Substitutions in an antibody Fv modelled against the bacillibactin transport regulator

The target is the bacillibactin transport regulator of Sphingobacterium spiritivorum, possibly a single domain of it.

Target sequence: MVRAITGQSASNFIYQHLLAEAKSNLVQSDDTIAQIAARLRFSDQSYFGRFFRKHAGMTPAQFRQQHTQAI

Starting heavy (HC) and light (LC) variable domains, each numbered sequentially: VH: QVQLVQSGAEVKKPGASVKVSCKASGYNFRFFLINWVRQAPGQGLEWMGWIFPLIGETNYAQKVQGRVTMTADTSTSTAYMDLRSLRSDDTAVYYCARFPLTGGTSEEFLISVWGQGTTVTVSS VL: DIVMTQTPLSLSVTPGQPASISCKSSQSLLDSNGNTHLYWYLQKPGQPPQLLIYEVSNRASGVPDRFSGSGSGTDFTLKISRVEAEDVGIYYCMQDLNVPFTFGQGTKVEIK

None of these binders has been made or assayed, and all structures and binding effects are predictions.

Carrying HC p.Phe31Leu + p.Gly104Lys, the binder is predicted to bind far worse than the starting design. HC Phe31 originally rests against target Leu18, Glu21 and Leu40, while the backbone of HC Gly104 hydrogen-bonds to target Tyr15. The mutant has no reliable placement. A smaller hydrophobic side chain at 31 or a long, charged one at 104 could be responsible.

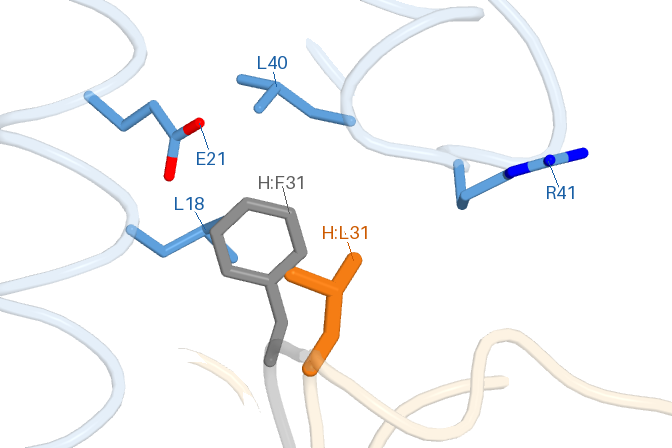
HC p.Phe31Leu beside target Leu18, Glu21, Leu40 and Arg41, with the old side chain gray, the new one orange and target residues blue. Each close-up shows one of several predicted models, with close polar atoms joined by dashes; the text counts only contacts that most of the models share.

Given HC p.Thr102Ser + LC p.Phe101Leu, the model expects diminished binding. The backbone of HC Thr102 hydrogen-bonds to target Ser11 and Tyr15, and LC Phe101 covers target Ala10. Serine can offer the same backbone bonds, so loss of the aromatic ring is a plausible cause, but the mutant's position is too uncertain to tell.

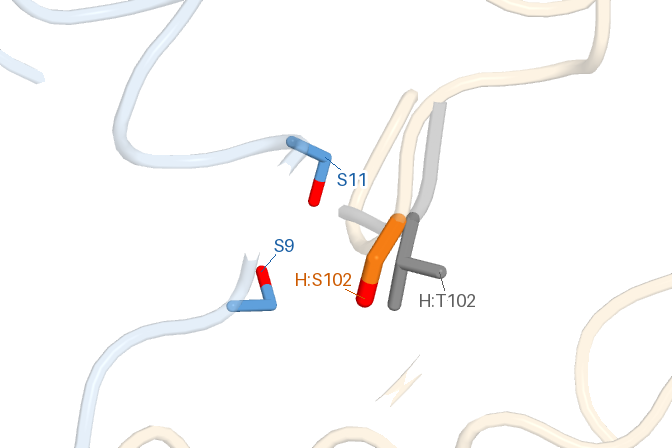
HC p.Thr102Ser, overlaid on the earlier pose, with target Ser9 and Ser11.

For HC p.Leu101Glu + p.Thr105Asp, the predicted effect on binding is unfavorable. HC Leu101 lies against target Ser11, Ile14 and Tyr15, and HC Thr105 against target Lys54. Aspartate might pair with that lysine, but glutamate would bring charge to a largely nonpolar patch. No dependable complex emerges to test either idea.

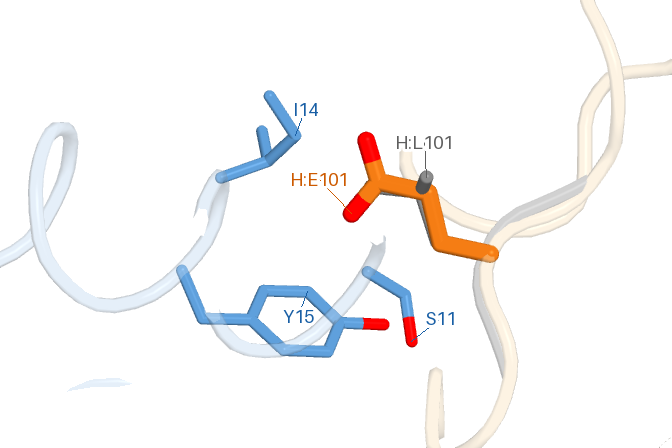
HC p.Leu101Glu, overlaid on the earlier pose, with target Ser11, Ile14 and Tyr15.

With LC p.Ser32Ile, the binder is predicted to bind much like the best design so far, still the starting sequence. The serine has no consistent partner, and isoleucine only grazes target Gly7, probably burying too little surface to matter.

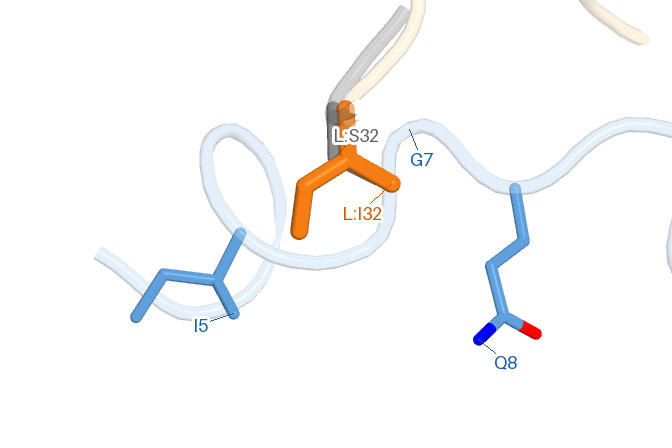
LC p.Ser32Ile with target Ile5, Gly7 and Gln8.

Given HC p.Phe109Asn + LC p.Ser32Trp, the model expects greatly diminished binding. HC Phe109 sits among target Tyr15, Leu18, Phe42 and Phe51, a hydrophobic cluster that a small polar amide would fill poorly. This is the likelier cause, although the mutant cannot be placed reliably and a bulky tryptophan at the previously unengaged LC position 32 may also interfere.

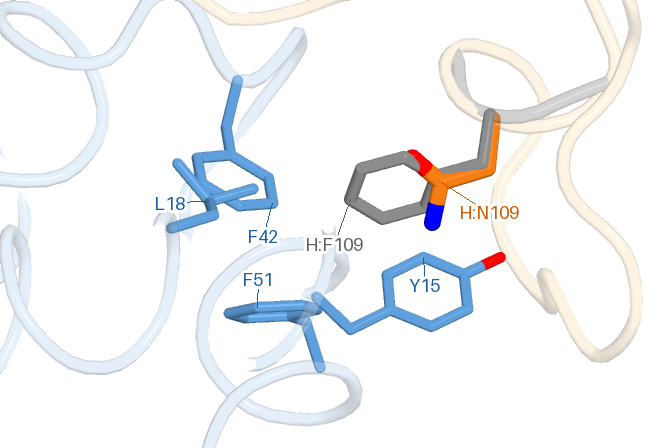
HC p.Phe109Asn, overlaid on the earlier pose, with target Tyr15, Leu18, Phe42 and Phe51.

The prediction for HC p.Phe31Ile + p.Leu101Gln is strongly unfavorable, and the binding mode is unresolved. The pair removes the ring lying on target Leu18 and puts a polar group where leucine met target Ile14. Both positions have now been changed in two weaker mutants, which suggests that their hydrophobic packing matters, though neither has been changed alone.

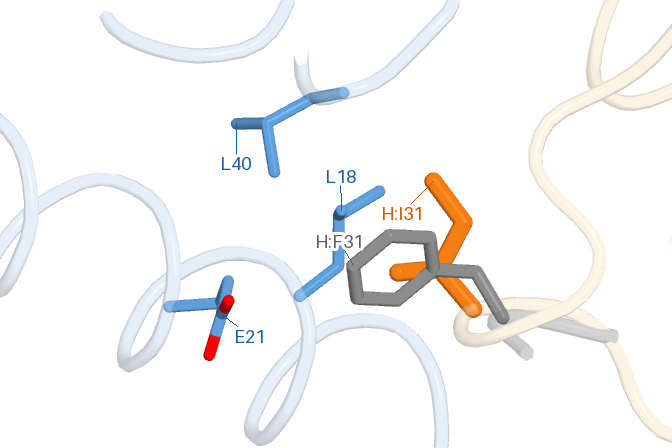
HC p.Phe31Ile with target Leu18, Glu21 and Leu40.

Carrying HC p.Gly104Tyr, the binder is predicted to bind worse than the best design so far. Glycine lets the backbone hydrogen-bond to target Tyr15, whereas the tyrosine mutant finds no well-defined position. This single substitution, consistent with the earlier lysine mutant, suggests little room for a large side chain at this point in the third HC loop.

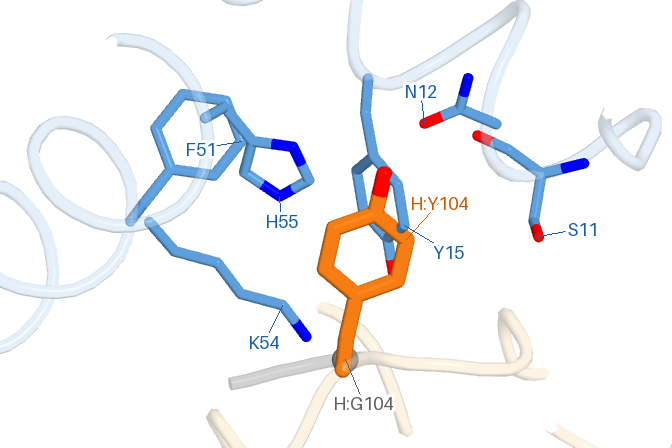
HC p.Gly104Tyr, overlaid on the earlier pose, with target Ser11, Asn12, Tyr15, Phe51, Lys54 and His55.

Given LC p.His37Thr, the model expects essentially unaltered binding. The histidine only brushes target Ser9 and Ser11, and the shorter threonine makes no lasting contact. These peripheral interactions appear to contribute little.

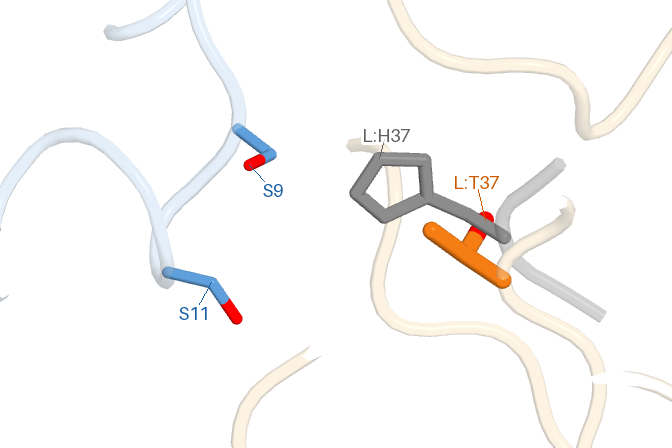
LC p.His37Thr with target Ser9 and Ser11.

For HC p.Tyr27Thr + LC p.Leu97Met, the predicted effect is neutral. HC position 27 gives up a faint contact with target Arg41. At LC position 97, leucine skims target Ser9 and Ala10, and methionine skims only Ser9. Neither original side chain appears to bear much of the interface.

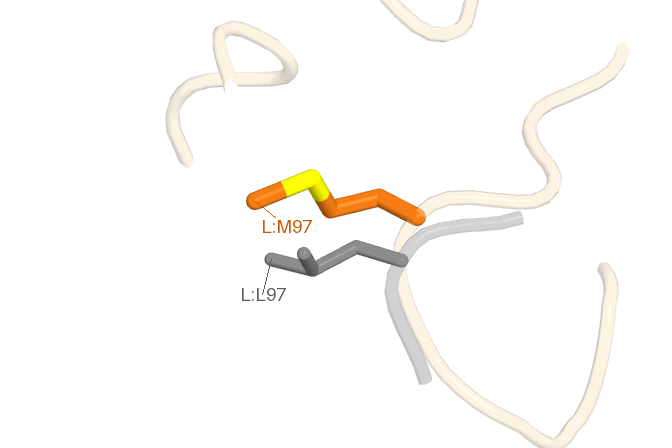
LC p.Leu97Met, with no target residue near enough to be drawn.

With HC p.Tyr27Phe + p.Ser106Glu, the binder is predicted to bind about as well as the best design so far. HC Phe27 keeps the marginal contact with target Arg41. HC Glu106 lies against target Tyr47, as serine did, and adds a salt bridge to target Arg50. The cost of stripping water from both charges may offset their attraction.

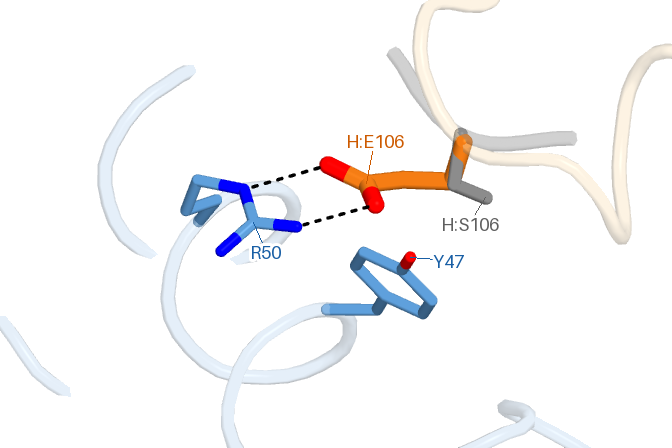
HC p.Ser106Glu with target Tyr47 and Arg50.

Given HC p.Asn28Asp + p.Leu54Ala, the model expects diminished binding. HC Asn28 rests on target Arg41, and HC Leu54 lightly meets target His17. An acid beside an arginine looks attractive, and truncating the leucine seems to sacrifice little, yet the mutant has no trustworthy placement. The original contacts do not explain the loss.

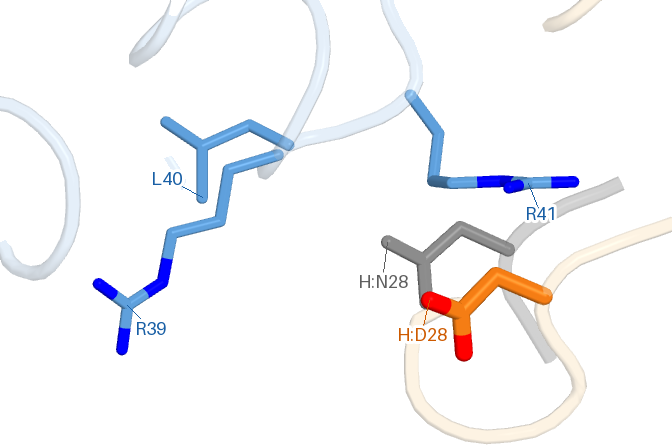
HC p.Asn28Asp with target Arg39, Leu40 and Arg41.

HC p.Tyr27Glu + p.Leu54Phe is computed to be neutral for binding. Both positions had only glancing contacts; now HC Glu27 packs against target Arg41, and HC Phe54 against target His17 and Glu21. Elsewhere, HC Glu108 meets target Phe42 and hydrogen-bonds to target Ser43. More contact does not by itself improve the prediction, and the starting sequence is retained.

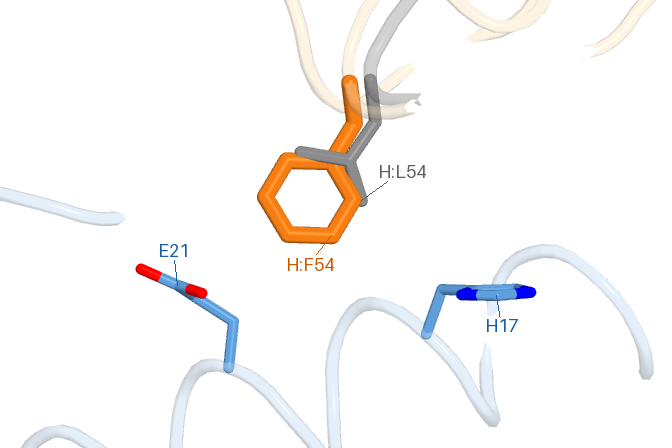
HC p.Leu54Phe with target His17 and Glu21.

Carrying HC p.Glu107Pro, the binder is predicted to bind better, and this mutant becomes the best design so far. The glutamate had no stable partner, whereas proline lies against target Tyr47. Proline rings pack well on aromatic faces, and the restricted backbone may also help hold the loop in its bound shape.

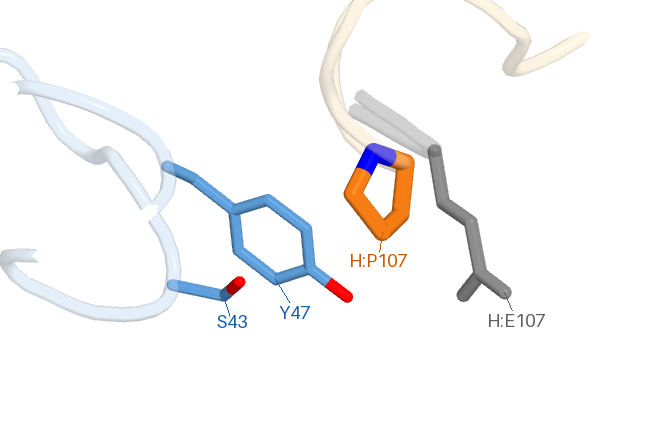
HC p.Glu107Pro with target Ser43 and Tyr47.

Given HC p.Gly104Ala + p.Glu108Asp on this proline background, the model expects improved binding, and both substitutions are carried forward. HC Ala104 preserves the backbone bond to target Tyr15, so a methyl group evidently fits where tyrosine was unfavorable. Like the glutamate in its parent, HC Asp108 contacts target Phe42 and hydrogen-bonds to the side chain and backbone of target Ser43. HC Thr105 gains target Arg50 and Phe51, while HC Phe31 loses target Leu40 and LC Val99 loses target Arg3. The loop may be seated more snugly, but neither substitution can be credited alone.

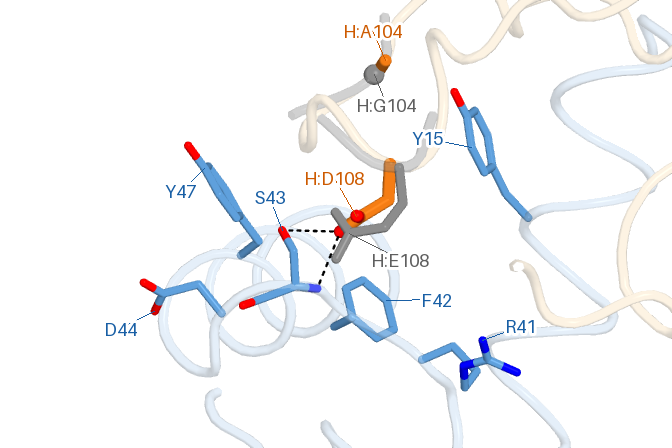
HC p.Gly104Ala + p.Glu108Asp with target Tyr15, Arg41, Phe42, Ser43, Asp44 and Tyr47.

For HC p.Leu101Thr + LC p.Asp96Asn, the predicted effect is unfavorable. HC Thr101 still meets target Ser11 and Tyr15 but no longer reaches Ile14, and LC position 96 loses slight contacts with target Ser9 and Ser11. HC Phe32 now touches target Ile14 and HC Asn28 bonds to the backbone of target Leu40, but HC Ile55 and Thr105 release target His17 and Phe51, respectively. As with glutamate and glutamine, a polar residue seems a poor replacement for HC Leu101, though the LC change may contribute.

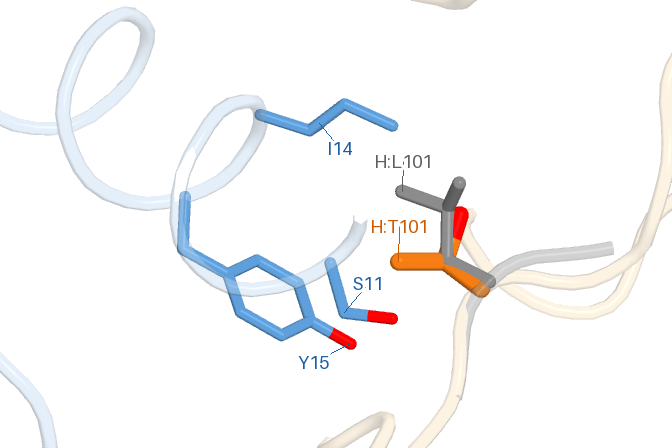
HC p.Leu101Thr with target Ser11, Ile14 and Tyr15.

With HC p.Ser106Thr + LC p.Val99Leu, the binder is predicted to bind worse than the best design so far. HC position 106 stays against target Tyr47, and neither residue at LC position 99 engages the target consistently. The contacts offer no explanation.

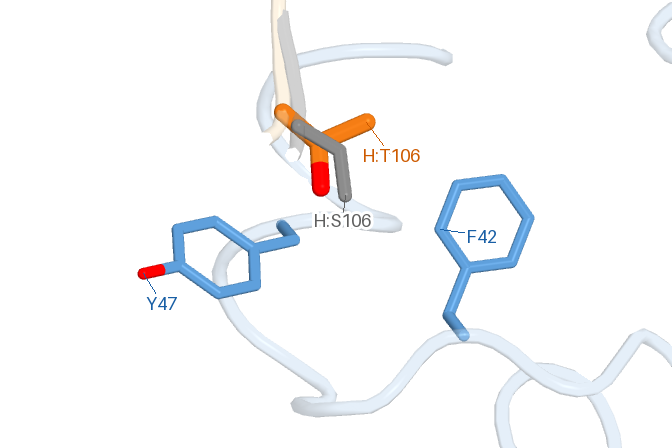
HC p.Ser106Thr with target Phe42 and Tyr47.

Given HC p.Thr102Ser + LC p.Leu97Phe, the model expects improved binding, and both substitutions are kept. HC Ser102 retains the backbone bonds to target Ser11 and Tyr15 and adds a side-chain bond to Ser11. LC position 97 trades faint contacts with target Arg3 and Ser9 for a backbone-to-backbone bond with target Gly7. The binder also shifts: HC Gly26 bonds to target Arg41, HC Glu57 forms a salt bridge with target Arg3, and LC Asp31 meets target Gln8, while HC Ile55 and Leu101 lose target His17 and Ser11, respectively. The same serine appeared earlier in a weaker mutant, so the partner substitution or the background probably matters.

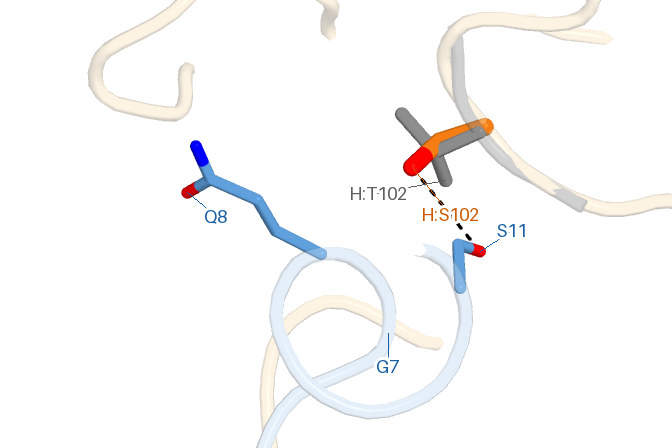
HC p.Thr102Ser with target Gly7, Gln8 and Ser11.

The best design overall carries HC p.Thr102Ser + p.Gly104Ala + p.Glu107Pro + p.Glu108Asp + LC p.Leu97Phe. It has a confidently modelled interface and is predicted to bind far better than the starting design.

Final sequence: VH: QVQLVQSGAEVKKPGASVKVSCKASGYNFRFFLINWVRQAPGQGLEWMGWIFPLIGETNYAQKVQGRVTMTADTSTSTAYMDLRSLRSDDTAVYYCARFPLSGATSPDFLISVWGQGTTVTVSS VL: DIVMTQTPLSLSVTPGQPASISCKSSQSLLDSNGNTHLYWYLQKPGQPPQLLIYEVSNRASGVPDRFSGSGSGTDFTLKISRVEAEDVGIYYCMQDFNVPFTFGQGTKVEIK

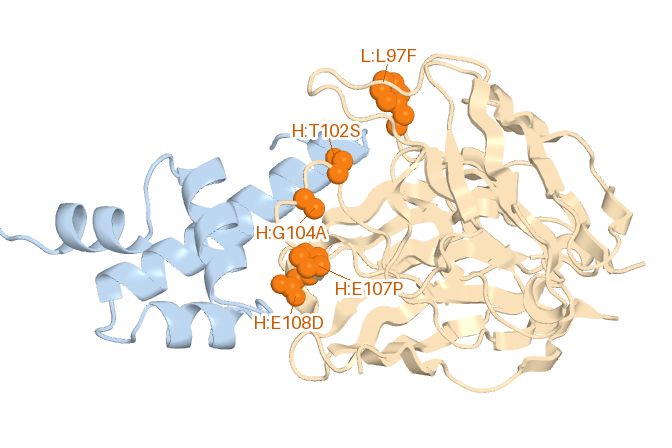
The final complex, with the target pale blue, the binder pale orange and side chains that differ from the start as orange spheres.

The predictions favor a binder that covers the target's hydrophobic helical surfaces. This means an aromatic ring at HC 109 against target Tyr15, Leu18, Phe42 and Phe51, another at HC 31 against target Leu18, and leucine at HC 101 against target Ile14 and Tyr15, although the evidence comes from paired substitutions. HC Phe52 on target Phe13, Ile14 and His17, and the salt bridge from HC Arg30 to target Glu21, are present at both start and finish but were never varied.

Around these anchors, the favored third HC loop has compact residues: a hydroxyl at 102 for target Ser11, alanine at 104 with its backbone bonded to target Tyr15, proline at 107 against target Tyr47, and a short acid at 108 for target Ser43. Only the proline's benefit is isolated. The LC complements this with backbone bonds to target Ile5 and Gly7. The predictions argue against bulk at HC 104, polar residues at HC 101 or 109, and loss of the ring at HC 31, and they give little reward for extra peripheral contacts at HC 27, 54 or 106.